# Fitting a minibinder to a bacterial cysteine dioxygenase

The target is cysteine dioxygenase from Stenotrophomonas, a member of an enzyme family that oxidizes cysteine. The site takes in two of its strands, the loops around them and a small patch of helix. The binder has 91 residues. Every structure and binding effect described here is computed, not measured.

Target sequence: MNEDALASMIATLRSCRSRADYLAAMAHCHIGVRDIAAFCQYGEDGYRRNALDLTEDHELVAICWRDGQASPVHNHGSSQCCVRVLQGALEECRYVRADGARAPLCEAGSSRLEPSAETAFDSAEDFHRLTGAHPDGSISLHLYVPPLADYETVELPS

Starting binder sequence: MEKTRKNPWQKEIRAVLQKYADKARKGEGVDPDEIIVVELVKPDLGYLKIEISFEEDDEDHITANFKIYDRDDEDEEYEPIMDYSIRVKKE

Here is the predicted structure of the unmutated complex.
Amino acid sequence: MNEDALASMIATLRSCRSRADYLAAMAHCHIGVRDIAAFCQYGEDGYRRNALDLTEDHELVAICWRDGQASPVHNHGSSQCCVRVLQGALEECRYVRADGARAPLCEAGSSRLEPSAETAFDSAEDFHRLTGAHPDGSISLHLYVPPLADYETVELPS
Amino acid sequence: MEKTRKNPWQKEIRAVLQKYADKARKGEGVDPDEIIVVELVKPDLGYLKIEISFEEDDEDHITANFKIYDRDDEDEEYEPIMDYSIRVKKE
């Protein structure tokens, strides 16, 4: 295991002072599964968040998904979110409110995210659900700036 | 009918995560046979329970595990709403 890549990324994130700094840090991040494997644990009852760096300014998390484990439909509030798939695959379903904040959520599309694929959000109007979609499990790296605080979750009708 | 919820506990959750990660790092109260329970009750926010356990990964590291619940364990639908782990290096 080579912890240099993770430690270097954490040091870079802790030196960031603007959203542009964080975007550059994520774009230049070359963390792979081998760099964080010791931190990655799967949950029995649902996906597990493995915190890599938690500060007042950002949140870096590796999420482990067994096949079929899903997040709720959610936005990220006033936080920016960047997600990169490191191993396995995730199914992403996106949702929008067609006519403004009080309109019902409607599916806006779905896609399969394979290793190296990214998805990112900087508006509270964007909702999505991620679901683990690989029989051997999946791992994704998530960066939230600032840390999640005022996000919403939505239960959709059956 | 669609139902939207705000998630008002995130700052409190992070504070608990940091506190117990710090304790694990310092070797304070890290008995692997114990489950530590932190309960948060606020009149306008409701109830939150965080179950904390520690496990040794190797000679130099401890993992703190956190299961977060929005209710007491009273029925078969008792599942955590969030599940975190933090791996720390011992000081």

Each variant is built on, and compared with, the best design so far, called the reference.

## The Tyr151 loop and the Arg48 strand of the target

Problem: What does N7H do in the loop after the binder's first strand?

Solution: Predicted affinity is higher, and this variant becomes the reference. Asn7 contacts only target Tyr151. His7 keeps the backbone pairing there, spreads its ring over target Glu152 and Thr153, and hydrogen-bonds to Thr153. That wider reach may help in this background, as may a new hydrogen bond from binder Tyr84 to target Glu59.

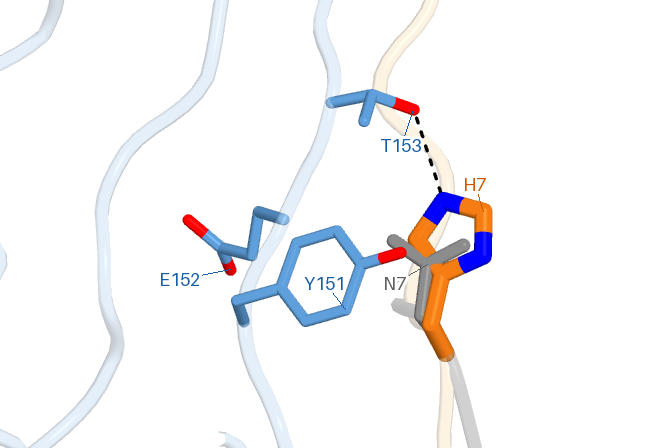
N7H beside target Tyr151, Glu152 and Thr153, with the old side chain gray, the new one orange and the target blue. These views use one predicted model apiece and draw its polar contacts as dashes; the text goes by what most predictions agree on, which may be fewer bonds.

Problem: How do T63I and D83L, in the fourth and fifth strands, affect binding?

Solution: The pair is expected to enhance affinity, and both replacements are carried forward. Ile63 rests against target Gln41, which threonine only grazes. Leu83 gives up aspartate's salt bridge to target Arg48 but lies across Asp45, Gly46 and Arg48. Broader packing may outweigh the lost charge pair, though neither replacement can be credited alone. Binder Arg14 also gains a salt bridge to target Glu59.

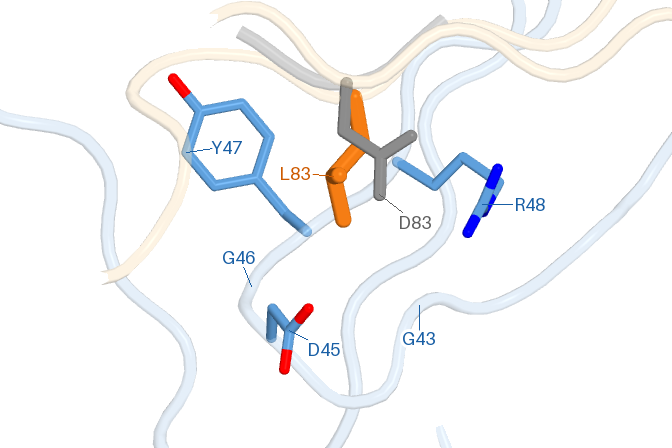
D83L with target Asp45, Gly46 and Arg48.

Problem: What follows from Y84W in the fifth strand?

Solution: The variant ranks far worse and is dropped. Tyr84 lies against target Arg49, whereas with tryptophan the binder cannot be placed reliably. The larger double ring may not fit here, but there are no dependable contacts to confirm it.

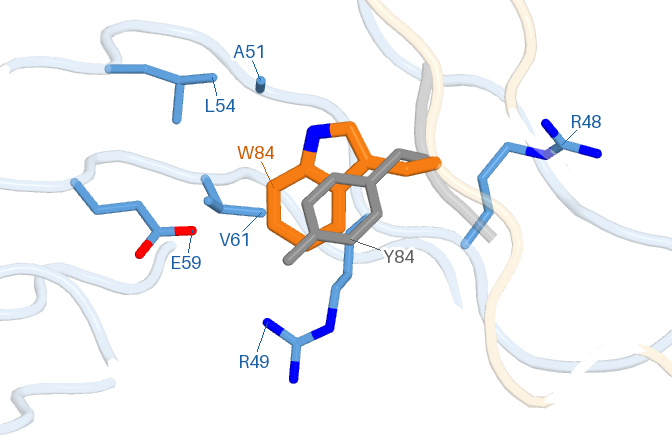
Y84W laid onto the earlier design's pose, near target Arg49, Ala51, Leu54 and Glu59.

## The binder's first strand and helix

Problem: How does the binder respond to T4V in its first strand and Q18R in its helix?

Solution: Predicted affinity is about the same, so the reference stays. Thr4 touches target Glu152 and Val154, while valine keeps only Glu152. Arg18 trades glutamine's contacts with target Leu54 for a salt bridge to Glu56. Gains and losses may simply cancel.

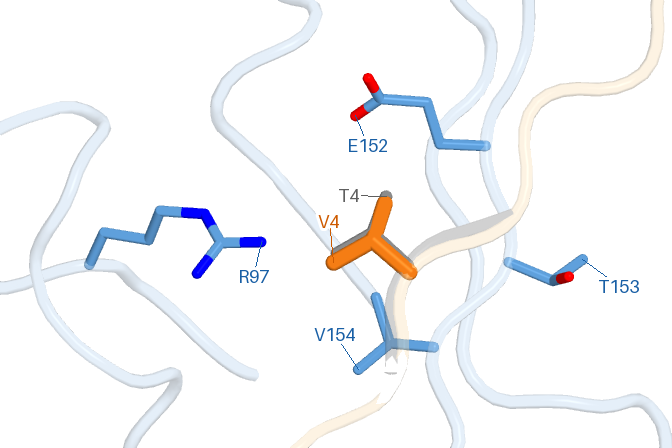
T4V with target Arg97, Glu152 and Val154.

Problem: What about E2T near the N-terminus, with I86L in the fifth strand?

Solution: This is expected to be a much weaker binder, and it is set aside. Glu2 forms a salt bridge with target Arg97, hydrogen-bonds to the Leu105 backbone and lies against Val154 and Leu156. The shorter threonine retains only Val154. That loss is a plausible cause, although Leu86 could contribute even while keeping isoleucine's contact with target Ala51.

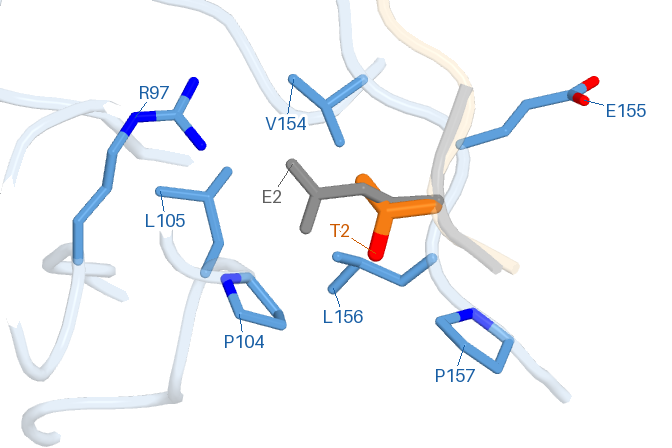
E2T among target Arg97, Leu105, Val154 and Leu156.

Problem: Where does R14M in the helix, combined with M82F in the fifth strand, leave the complex?

Solution: The pair is predicted to destabilize it and is not kept. Met14 settles against target Leu54 and Glu59, losing arginine's salt bridge to Glu59, its contact with Pro147 and its hydrogen bond to the Leu148 backbone. Phe82, like methionine, only brushes target Arg49 and Tyr151. Binder Gln10 also loses its hydrogen bond to Tyr151. Either replacement could be responsible.

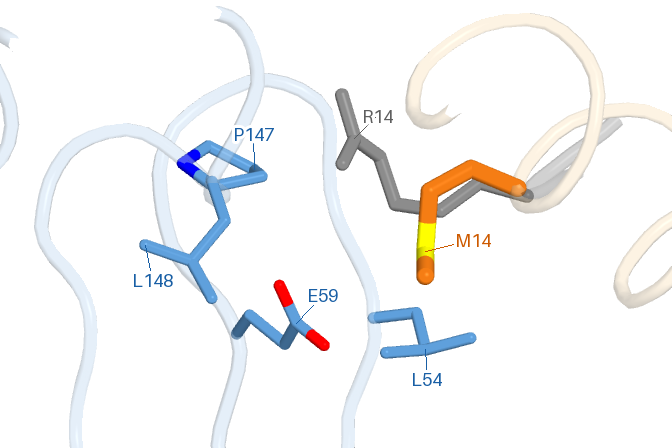
R14M with target Leu54, Glu59, Pro147 and Leu148.

Problem: What happens when Q18R is paired with the loop replacement D44E?

Solution: The variant ranks about level with the reference, which stands. Arg18 now hydrogen-bonds to the backbone of target Thr55 instead of glutamine's partner, Leu54. Binder position 44 has no lasting target contact with either acid. Arginine's shifting partners suggest that position 18 is only loosely engaged.

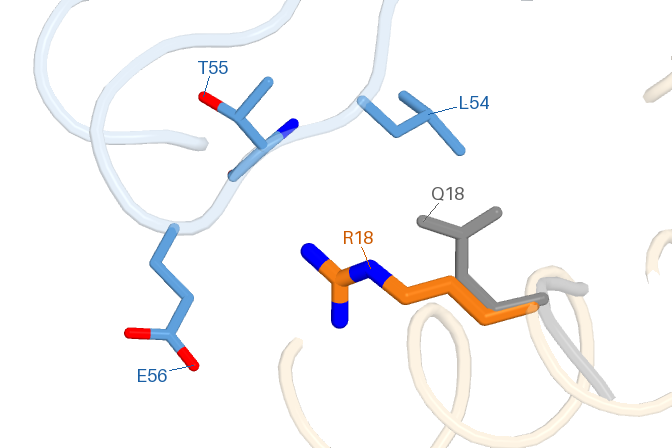
Q18R near target Leu54, Thr55 and Glu56.

Problem: What does the reversion H7N do alongside I52V in the third strand?

Solution: Little change in affinity is expected, and the reference keeps His7. Asn7 withdraws from target Glu152 and Thr153 to Tyr151 alone, while position 52 stays clear of the target. A hydrogen bond from binder Thr4 to target Arg97 may compensate, but histidine's advantage now looks less certain.

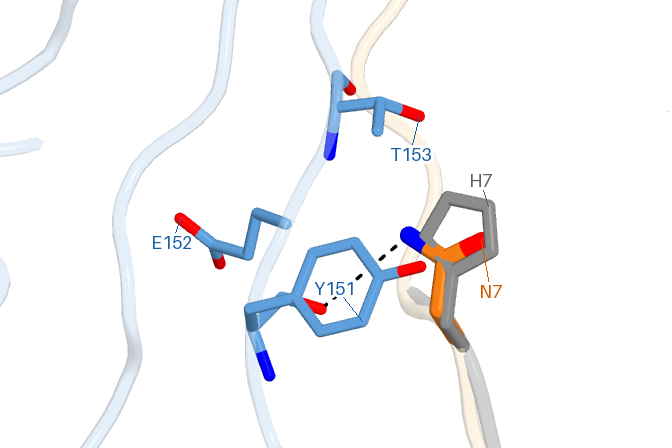
H7N with target Tyr151, Glu152 and Thr153.

## Around the binder's fifth strand

Problem: How does the design fare with D57P in a loop and P80L in the fifth strand?

Solution: It is expected to be a stronger binder and becomes the reference. Pro57 loses aspartate's faint contact with target Ala38, and Leu80 rests on target Asp45 as proline does. Binder Tyr84 gains contact with target Leu54, while binder Leu17 loses it and Arg14 loses its salt bridge to target Glu59. These contacts do not clearly explain the gain. Proline may steady the loop, and leucine may suit a strand better.

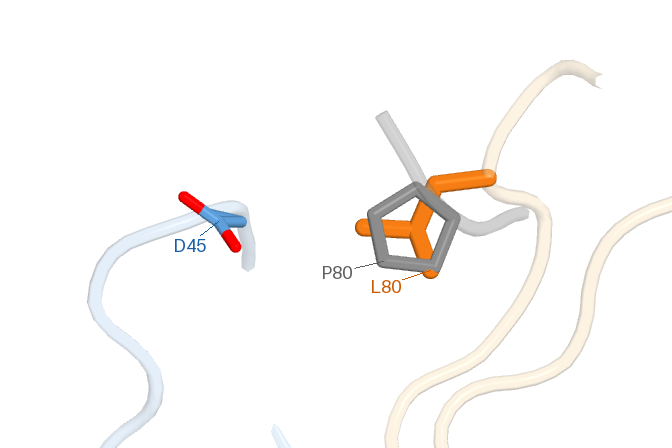
P80L beside target Asp45.

Problem: What is the effect of M82I alone?

Solution: Predicted affinity is lower, so Met82 stays. In this reference methionine lies against target Arg49, whereas isoleucine only skims Arg49 and Tyr151. Binder Tyr84 also loses contact with target Leu54. A flexible, unbranched chain may fit this spot more easily.

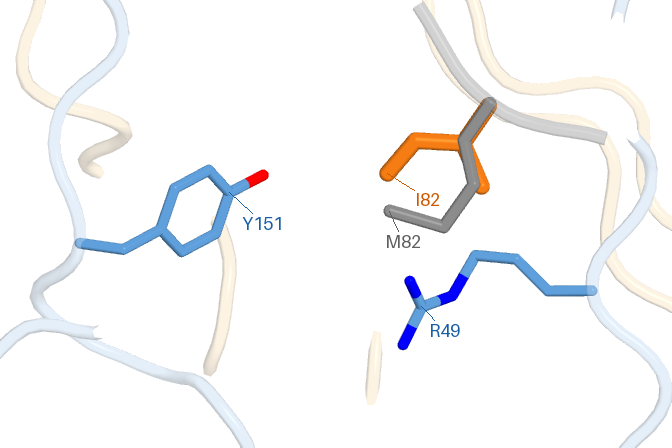
M82I with target Arg49 and Tyr151.

Problem: Does E55M in the third strand change anything?

Solution: The ranking is essentially unchanged, and the replacement is not adopted. Glu55 hardly reaches target Gln41, and methionine makes no consistent contact. The position probably sits too far out to matter much.

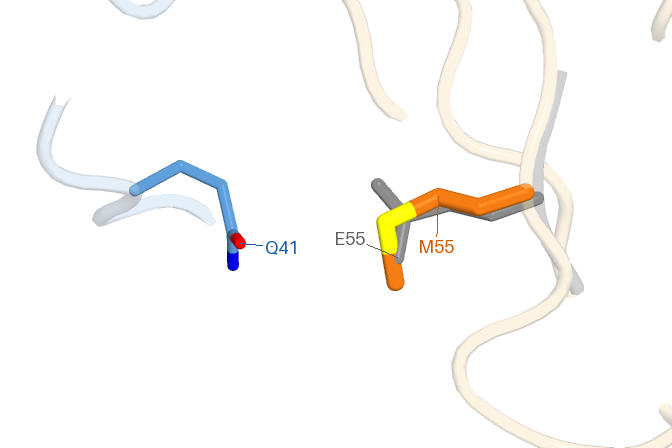
E55M near target Gln41.

Problem: What does Y84H do to the complex?

Solution: Its predicted stability is about the same, and the reference holds. Tyr84 covers target Arg49, Ala51 and Leu54 and hydrogen-bonds to Glu59. His84 keeps only Arg49, but binder Arg14 regains its salt bridge to Glu59, perhaps making up the difference. The position seems to accept a smaller ring more readily than a larger one.

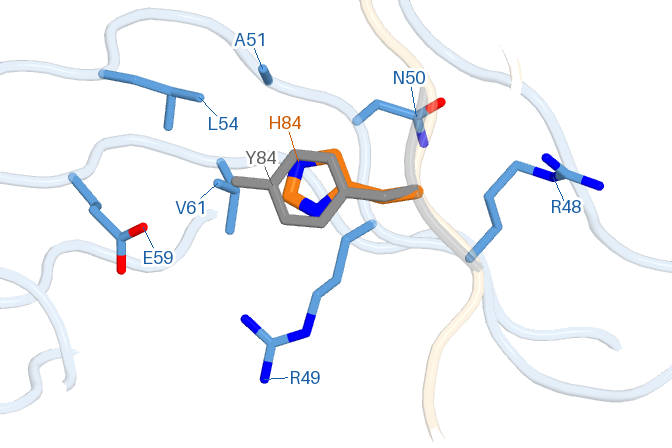
Y84H with target Arg49, Ala51, Leu54 and Glu59.

## Along both strand pairings

Problem: How do E2L and M82Y perform together?

Solution: They are expected to reduce affinity and are discarded. Leu2 touches target Pro104 and Val154 but cannot make glutamate's polar links to Arg97 and Leu105. Tyr82 keeps the contact with target Arg49 and adds a hydrogen bond to Tyr151, while binder Tyr84 loses target Leu54. Both positions have appeared in earlier setbacks, so the cause remains open.

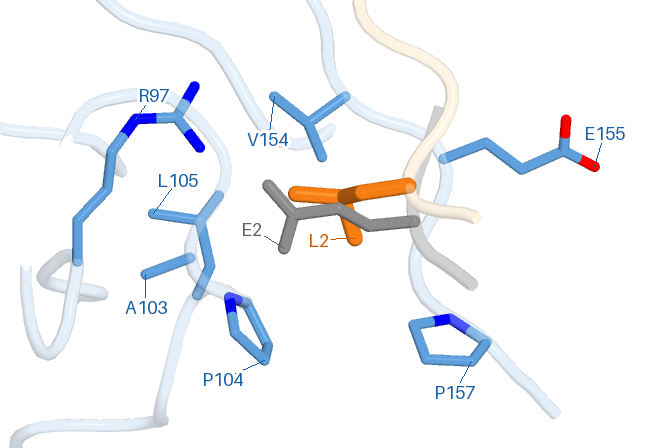
E2L among target Arg97, Pro104, Leu105 and Val154.

Problem: And what of E2Q with R5Y in the first strand?

Solution: Predicted affinity holds roughly steady, and the reference is retained. Gln2 lacks the salt bridge to target Arg97 but preserves the hydrogen bond to the Leu105 backbone and the contacts with Val154 and Leu156. Tyr5 keeps arginine's backbone pairing with target Thr153 and adds a hydrogen bond to Glu155. Length and hydrogen bonding may matter more than charge at position 2, unless Tyr5 is masking a loss.

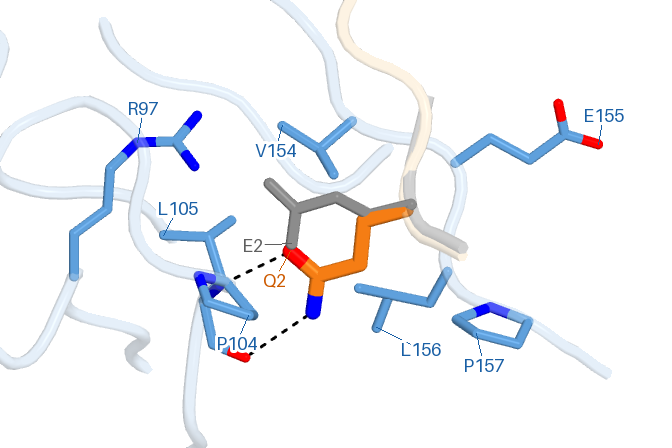
E2Q with target Arg97, Leu105, Val154 and Leu156.

Problem: What comes of the charge reversal R87E in the fifth strand?

Solution: The variant ranks worse, so Arg87 remains. Arginine stretches over target Ala38 and Phe39, while glutamate reaches only Phe39, and binder Tyr84 again loses target Leu54. With no salt bridge at position 87 to lose, the shorter reach may matter, though charge cannot be excluded.

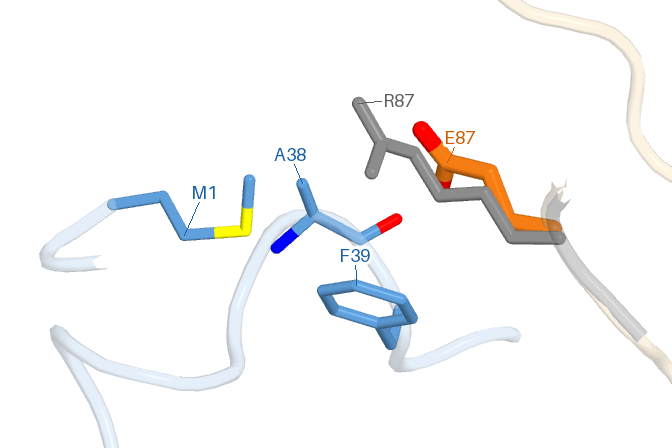
R87E near target Ala38 and Phe39.

Problem: How does H7N behave when combined with E79D in the fifth strand?

Solution: No real shift in affinity is expected, and neither replacement is taken up. Asn7 exchanges histidine's contacts with target Glu152 and Thr153 for a hydrogen bond to Tyr151. Neither acid at position 79 holds on to the target. Once again, asparagine looks workable at position 7.

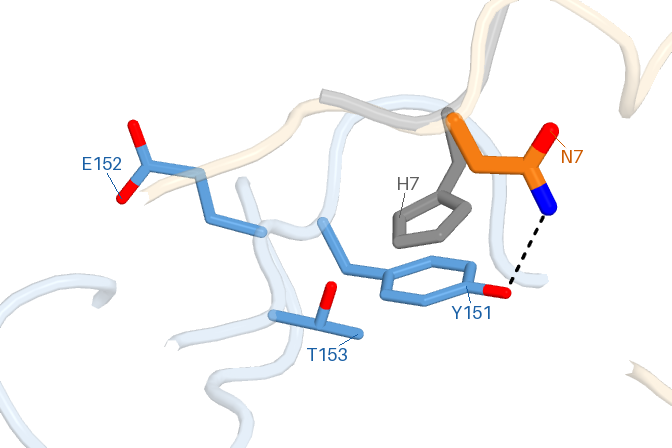
H7N beside target Tyr151, Glu152 and Thr153.

Problem: What results from M1F at the N-terminus and S85K in the fifth strand?

Solution: Predicted affinity is far lower, and the variant is rejected. Met1 only brushes target Glu155 and Pro157, whereas Ser85 hydrogen-bonds to target Arg48 and pairs with the backbones of Arg49 and Ala51. The variant yields no trustworthy binding geometry. A long, positive lysine beside Arg48 is the likelier culprit, but it is not tested alone.

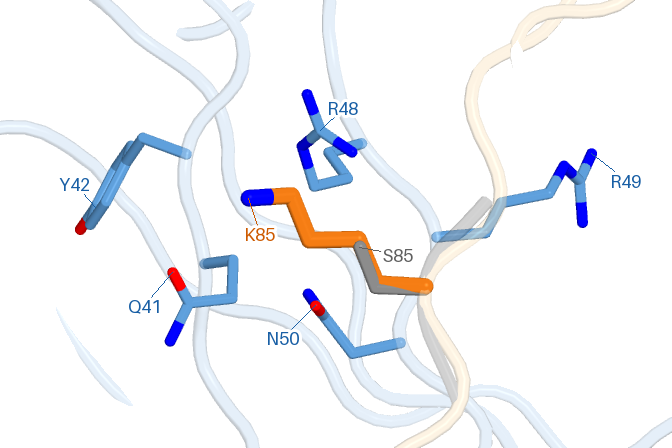
S85K laid onto the earlier design's pose, near target Gln41, Arg48 and Arg49.

## What this target wants

The best design carries N7H, D57P, T63I, P80L and D83L. It ranks far better than the start, and its interface is predicted with confidence.

Final binder sequence: MEKTRKHPWQKEIRAVLQKYADKARKGEGVDPDEIIVVELVKPDLGYLKIEISFEEPDEDHIIANFKIYDRDDEDEEYELIMLYSIRVKKE

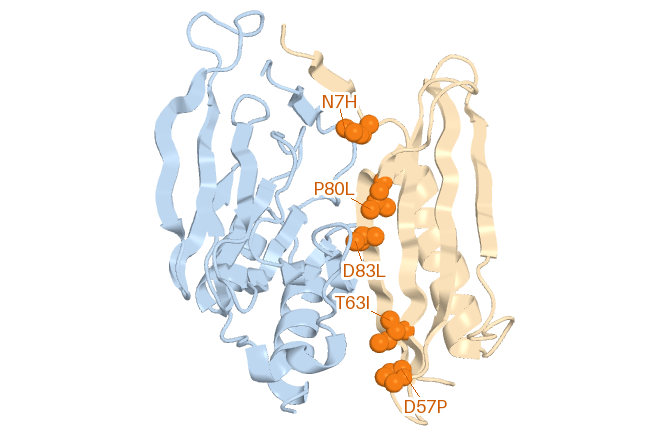
The whole final complex, with the target pale blue, the binder pale orange and side chains that differ from the start as orange spheres.

The predictions favor a binder that pairs backbones with both target strands: binder Lys3 and Arg5 with target Glu155 and Thr153, and binder Leu83 and Ser85 with target Arg49 and Ala51.

At the N-terminal end, they favor a long polar side chain at position 2, glutamate or glutamine, that reaches the target's Leu105 backbone. Histidine suits position 7, though asparagine can match it. In the helix, Gln10 and Arg14 cover the target loop from Pro147 to Tyr151.

Along the fifth strand, they favor flexible methionine at 82, tyrosine or histidine at 84, small serine at 85 and long arginine at 87. Leucines at 80 and 83, near target Asp45, are favored too, each as part of a paired replacement.

Isoleucine at 82, tryptophan at 84 and glutamate at 87 are each disfavored on their own. On evidence from pairs only, the predictions also argue against threonine or leucine at 2, methionine at 14, aromatic rings at 82 and lysine at 85.